User: The target is the ribose operon repressor from Enterobacteriaceae.

Target sequence: MMDWAPFDGDSDLIQDNSLLGGDLATQYLIDKGHTRIACITGPLDKTPARLRLEGYRAAMKRAGLNIPDGYEVTGDFEFNGGFDAMRQLLSHPLRPQAVFTGNDAMAVGVYQALYQAELQVPQDIAVIGYDDIELASFMTPPLTTIHQPKVNWGSWRLMYSSIG

Starting design, a minibinder of 92 residues: SLLLAAQGLTPAEVLAEMDEIEADYKRKMAKLKKEFQRIQAKNRKEMARRGAAKVEDSRKRNARYMLRQLRETKAKHEAKEAELDALMRAVL

The predicted pose of the binder on its target:
Amino acid sequence: MMDWAPFDGDSDLIQDNSLLGGDLATQYLIDKGHTRIACITGPLDKTPARLRLEGYRAAMKRAGLNIPDGYEVTGDFEFNGGFDAMRQLLSHPLRPQAVFTGNDAMAVGVYQALYQAELQVPQDIAVIGYDDIELASFMTPPLTTIHQPKVNWGSWRLMYSSIG
Amino acid sequence: SLLLAAQGLTPAEVLAEMDEIEADYKRKMAKLKKEFQRIQAKNRKEMARRGAAKVEDSRKRNARYMLRQLRETKAKHEAKEAELDALMRAVL
Repeated sequence: MMDWAPFDGDSDLIQDNSLLGGDLATQYLIDKGHTRIACITGPLDKTPARLRLEGYRAAMKRAGLNIPDGYEVTGDFEFNGGFDAMRQLLSHPLRPQAVFTGNDAMAVGVYQALYQAELQVPQDIAVIGYDDIELASFMTPPLTTIHQPKVNWGSWRLMYSSIG
Repeated sequence: SLLLAAQGLTPAEVLAEMDEIEADYKRKMAKLKKEFQRIQAKNRKEMARRGAAKVEDSRKRNARYMLRQLRETKAKHEAKEAELDALMRAVL
């Protein structure tokens, strides 16, 4: 899991983190041996959604992997957008081996669509999400996700132990 | 606010408050996990019984409700973490 710079209110820092996060999520799927990898994006009028998509594209290009038409489906960062996008991907003549969803809320919808199609995660379709480790841990099976810690309390505890 | 209430705290007192908000957060998340899993099981049962189209609206409402509860709980916890981080920096 990658280590991000702390958020300080600068939207450019958030944009850089999202690009790397999308790249790492996709690279994880590539490292598992998947070659047909689809992306369900957030709403593309939002910068984090665009940057995560660009990260996906960068990882696929670096690996020399093709992105078939229809493998980039726009969702909405919500359950229902993920559900609808996954149903659309399942109707594609080339079924993806793996799916990167641009956040974990959409992955809940993906899991429901796969359940209805009687497909298992990860055996039939692998799924990776983004940034909600609590929600990811609620899912069955637990969802692999990219995590970005915001506060490093371990550093504070270490510093206090040395002082006191 | 927490910052106003915490004026004059020692680093040890700030760390104790961090432990308290973390324990509270873990309890809330365990409760939300159980509720989430219960709602998803109910959604699956209803979809099998009535078909996906017939239950679409209730499924959407349940998902929106659960995601909102999770997001609000997480946002409140992150706000408390940020306040305590700022306080720790001020008292060190």

What is the site like?

Reply: It is a mostly helical surface where aromatic side chains lie among polar and charged ones, and the binder meets it with its second and third helices. All structures and binding changes here are computed predictions, not experimental observations. Each variant is compared with the template, meaning the best design so far.

User: What does p.Met47Glu do in the binder's second helix?

Reply: This variant is expected to be a stronger binder. Met47 rests against the target's Gln116, whereas Glu47 forms hydrogen bonds with both Gln112 and Gln116 of the target. A carboxylate is a good acceptor for glutamine amides, which probably explains the gain. Elsewhere, binder Asp85 stops packing against target Trp156. Glu47 enters the template.

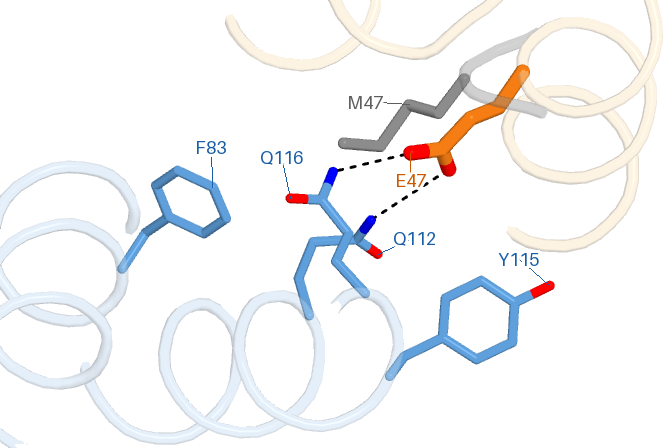
The p.Met47Glu swap, with the old side chain in gray, the new one in orange, and target residues Phe83, Gln112, Tyr115 and Gln116 in blue. These views use one predicted model apiece and draw its polar contacts as dashes; the discussion ignores those that don't recur across predictions.

User: And reversing that charge with p.Glu47Arg?

Reply: A weaker binder is expected. Arg47 gives up both glutamine hydrogen bonds and leans on target Tyr115. The binder also shifts, rearranging distant contacts: its Leu15 leaves target Trp153 and Trp156, while its Met18 reaches the latter. Arginine's side chain donates hydrogen bonds, so it likely cannot fill glutamate's role as an acceptor. Glu47 stays.

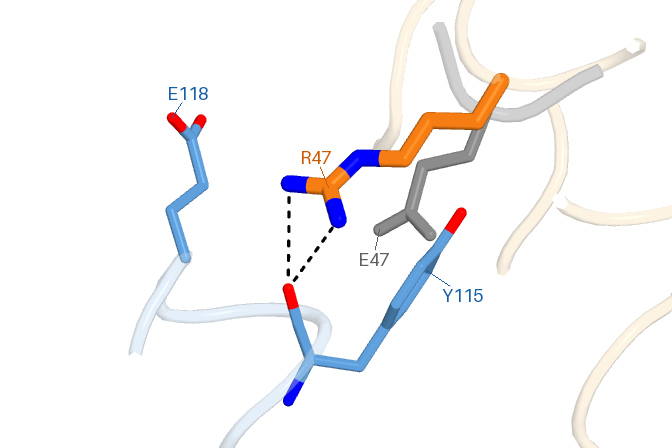
The p.Glu47Arg swap near target Tyr115 and Glu118, with the old binder laid onto the new pose.

User: How does p.Leu67Val fare in the third helix?

Reply: It is expected to be a weaker binder. Leu67 sits against target Phe79 and Ala105, while Val67 touches target Val108 instead. Binder Phe36 also loses contact with target Val108 and Leu135, although binder Glu47 and Glu56 gain contacts elsewhere. Valine may be too short to fill this hydrophobic patch as leucine does, and it is less comfortable in a helix. The template keeps Leu67.

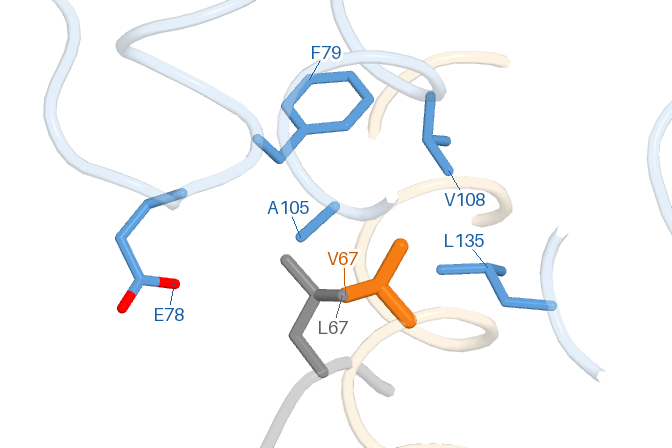
The p.Leu67Val swap among target Glu78, Phe79, Ala105, Val108 and Leu135.

User: What about p.Ala63Ile, one turn earlier?

Reply: The result is expected to be a stronger binder. Both side chains meet target Phe79, but isoleucine offers the ring more nonpolar surface, a plausible source of the gain. Other contacts move too: binder Arg44 gains a hydrogen bond to target Gln112, while binder Arg71 loses one to the backbone of target Phe77. The benefit may therefore not be purely local. Ile63 is carried forward.

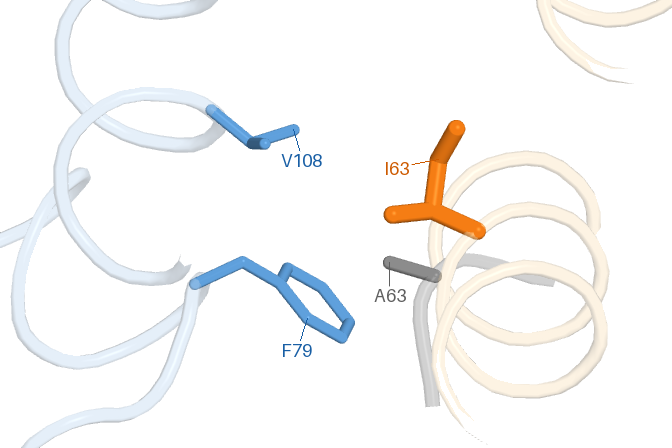
The p.Ala63Ile swap beside target Phe79 and Val108.

User: Back in the second helix, what happens with p.Arg44Met?

Reply: That swap is expected to give a weaker binder. Arg44 both lies against target Tyr115 and hydrogen bonds to target Gln112. Methionine preserves the ring contact but has no donor to replace the guanidinium group, which suggests that the polar link matters. Binder Leu92 also loses touch with target Ile163. Arg44 is retained.

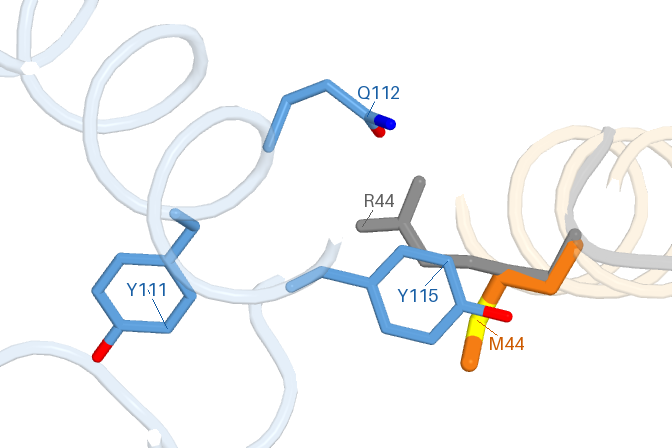
The p.Arg44Met swap with target Tyr111, Gln112 and Tyr115.

User: How does p.Glu47Asn compare with the template?

Reply: It is expected to be a much weaker binder. In the current template, Glu47 hydrogen bonds to target Gln112, whereas Asn47 only grazes target Tyr115 and Gln116. The bond from binder Arg44 to Gln112 disappears too, as does the packing of binder Tyr25 against target Glu134. Asparagine is shorter and uncharged, so polarity alone seems insufficient here. The swap is dropped.

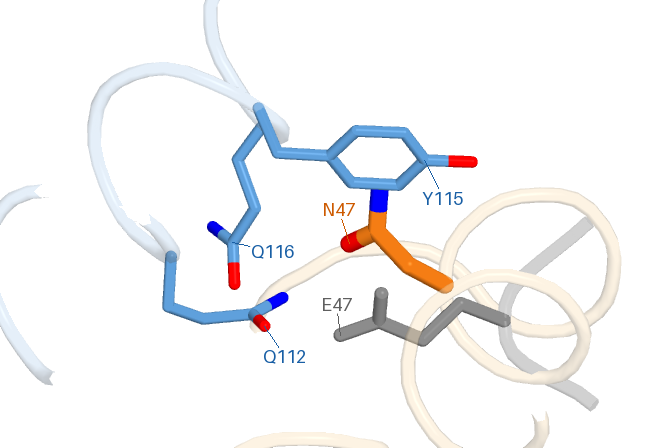
The p.Glu47Asn swap facing target Gln112, Tyr115 and Gln116.

User: And a hydrophobic residue there, p.Glu47Leu?

Reply: Here too, a far weaker binder is expected. Leu47 does settle against target Tyr115 and Gln116, but its side chain cannot hydrogen bond to target Gln112, and binder Arg44 again loses its bond to that residue. Packing apparently cannot replace this small polar network, so the template holds on to Glu47.

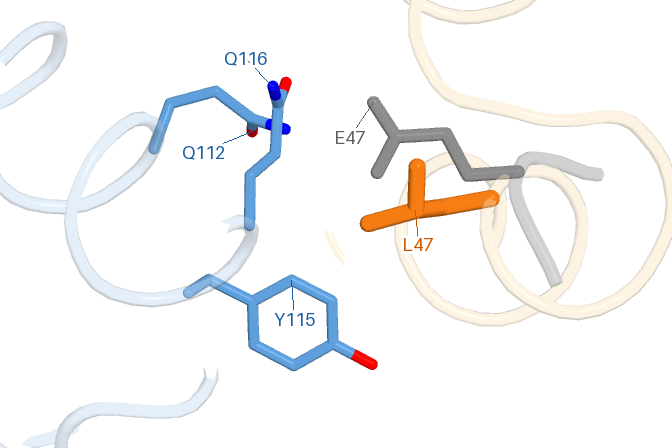
The p.Glu47Leu swap facing target Gln112, Tyr115 and Gln116.

User: What does p.Leu84Ala do, late in the third helix?

Reply: Predicted binding is about the same. Leu84 touches target Trp153, and the much smaller alanine still reaches that ring, although binder Leu92 loses its contact with target Ile163. Leucine's extra carbons appear to add little here. With no clear gain, Leu84 remains.

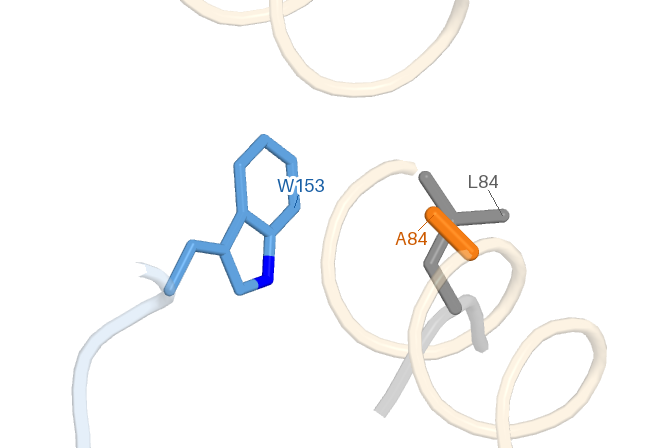
The p.Leu84Ala swap next to target Trp153.

User: What about p.Lys60Leu in the same helix?

Reply: This variant is expected to be a much weaker binder. Lys60 lies along target Phe79 and Asn80. Leu60 keeps Phe79 but trades Asn80 for target Gln112, and the binder moves on the target. Binder Arg44 and Glu47 both lose their hydrogen bonds to Gln112, and binder Arg59 loses contact with it. A branched nonpolar group beside that glutamine may disrupt a network that flexible lysine leaves intact. Lys60 stays.

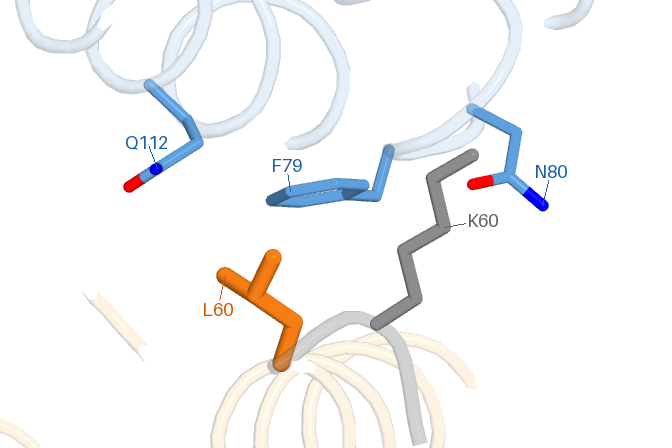
The p.Lys60Leu swap near target Phe79, Asn80 and Gln112.

User: And its neighbour, p.Arg59Val?

Reply: A stronger binder is expected. Arg59 presses against target Gln112, which Val59 hardly reaches, so valine's own contacts do not explain the gain. Nearby, binder Glu56 now meets target Phe83 and forms a salt bridge with target Arg87, while binder Glu47 adds packing against target Tyr115. Removing a bulky positive side chain may let these neighbours settle, outweighing the lost contacts of binder Phe36 with target Val108 and binder Lys60 with target Asn80. Val59 joins the template.

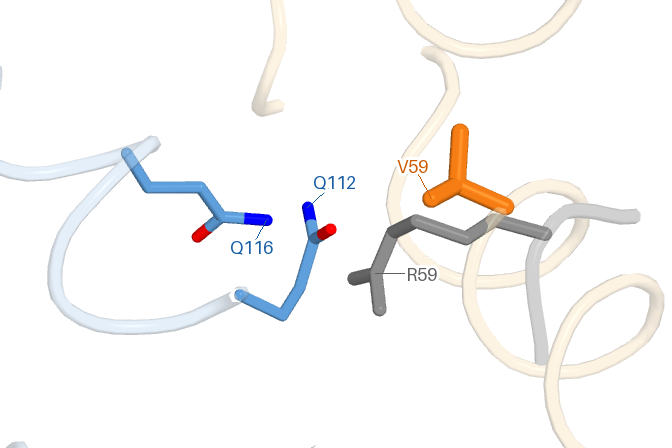
The p.Arg59Val swap with target Gln112 and Gln116.

User: How does p.Gln37Ala fare in the second helix?

Reply: It is expected to bind about as well as the template. Gln37 hydrogen bonds to the backbone of target Phe138, while alanine makes no consistent contact with the target. That bond seems to be worth little, perhaps because water can satisfy the same groups. The template is unchanged.

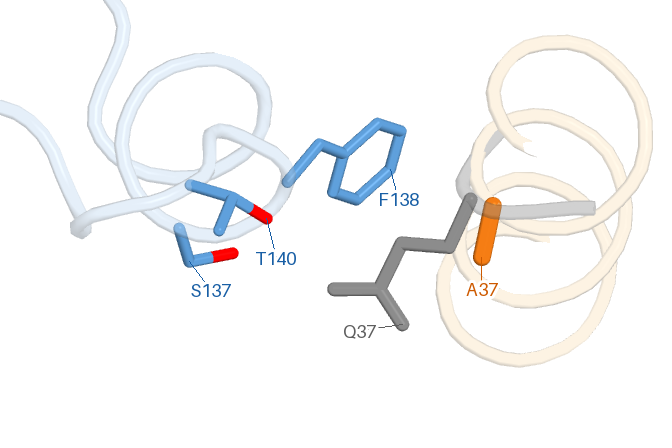
The p.Gln37Ala swap beside target Ser137, Phe138 and Thr140.

User: What does an aromatic ring do in the third helix, with p.Glu81Tyr?

Reply: No real change in binding is predicted. Glu81 rests on target Val151, whereas Tyr81 only brushes target Asn152 and Trp156. The ring apparently finds no snug place despite the tryptophans nearby, and the swap is not kept.

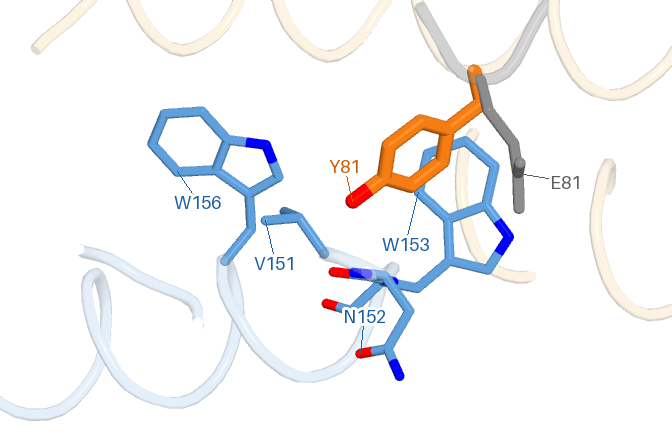
The p.Glu81Tyr swap among target Val151, Asn152, Trp153 and Trp156.

User: And p.Met18Leu, early in the second helix?

Reply: The variant is expected to be neither a stronger nor a weaker binder. Either side chain lies against target Trp153, so the two hydrophobic residues look interchangeable. Binder Asp85 and Arg89 lose their contacts with target Trp156, while Asp85 picks up target Trp153 and binder Leu92 reaches target Tyr160. Met18 stays in place.

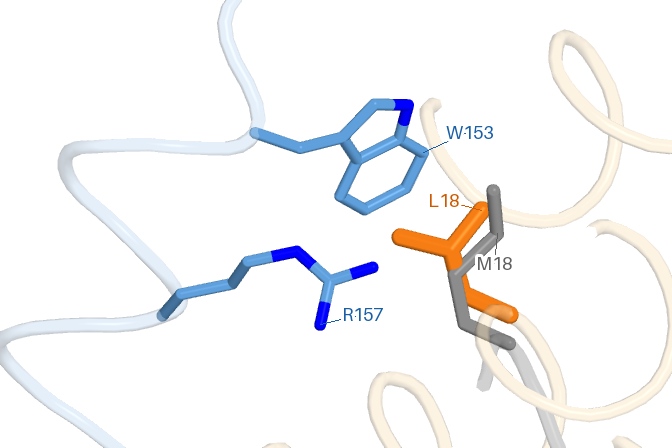
The p.Met18Leu swap near target Trp153 and Arg157.

User: What happens with p.Glu81Leu?

Reply: Binding is expected to stay much the same. Leucine exchanges glutamate's contact with target Val151 for one with target Trp153, possibly an even trade. Since acidic, aromatic and aliphatic residues fare alike, this position seems permissive. The template keeps Glu81.

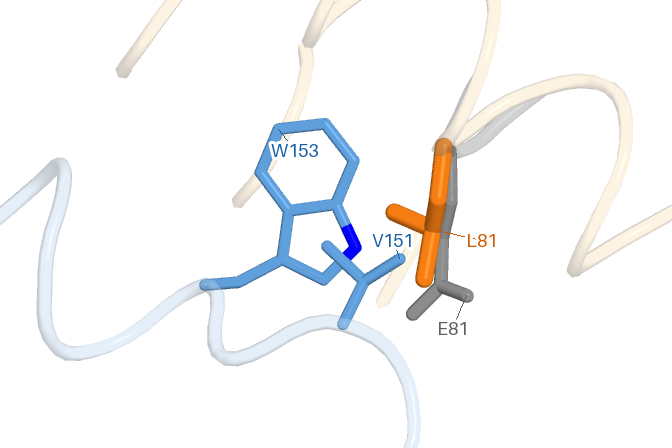
The p.Glu81Leu swap with target Val151 and Trp153.

User: And p.Asp85Thr, one turn further along?

Reply: A comparable binder is expected. Asp85 both touches and hydrogen bonds to target Trp156. Thr85 maintains the packing but directs its hydrogen bond to target Trp153. Both side chains can accept a bond from an indole NH, so one link probably substitutes for the other. Binder Met88 and Leu92 also gain contact with target Tyr160, without evident benefit. Asp85 is retained.

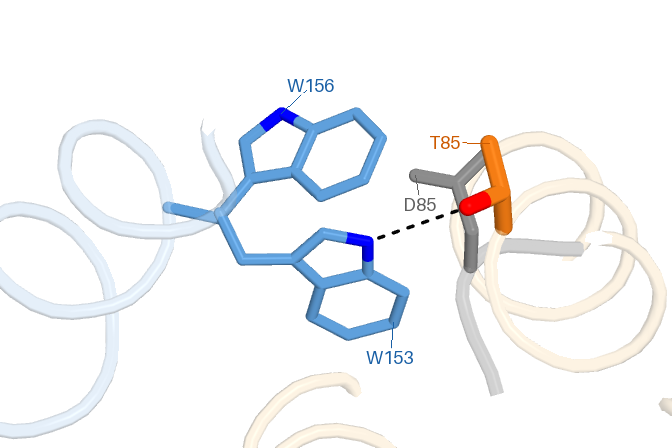
The p.Asp85Thr swap beside target Trp153 and Trp156.

User: Which design ranks highest overall?

Reply: The one carrying p.Met47Glu/p.Arg59Val/p.Ala63Ile. It is expected to be a much stronger binder than the start, and its interface is predicted with confidence.

Final sequence: SLLLAAQGLTPAEVLAEMDEIEADYKRKMAKLKKEFQRIQAKNRKEEARRGAAKVEDSVKRNIRYMLRQLRETKAKHEAKEAELDALMRAVL

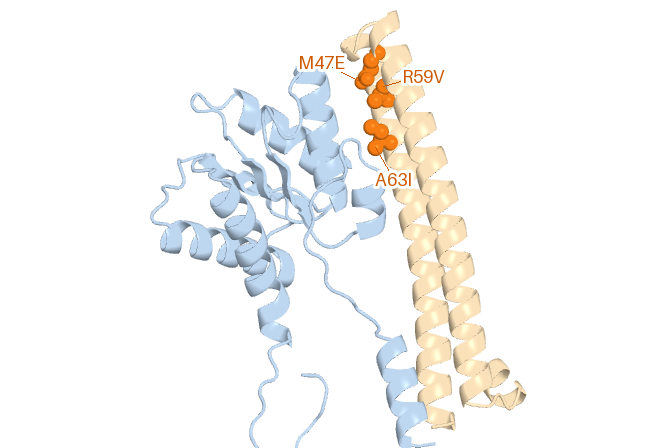
The whole final complex, with the target in pale blue, the binder in pale orange, and the side chains that differ from the start as orange spheres.

User: So what does this target want from a binder?

Reply: The predictions favor a polar pair at target Gln112: binder Arg44 and Glu47, which both hydrogen bond to it and lie against target Tyr115. Around target Phe79, they favor the binder's flexible Lys60 and substantial hydrophobic residues, with isoleucine over alanine at 63 and leucine over valine at 67. Valine is preferred to arginine at binder position 59, possibly because it lets binder Glu56 pair with target Arg87.

The modelled interface also has binder Leu32, Phe36 and Leu70 around target Phe138, and salt bridges from binder Asp19 to target Arg157, binder Arg71 to target Glu78, and binder Lys74 to target Asp132 and Glu134. No variant tests their importance. Binder positions 18, 37, 81, 84 and 85 tolerate the swaps tried, with little change in predicted binding.

The changes to avoid are methionine at binder position 44, valine at 67, arginine at 47, and especially asparagine or leucine at 47 and leucine at 60. Each of the largest predicted losses in binding comes with the loss of both hydrogen bonds to target Gln112.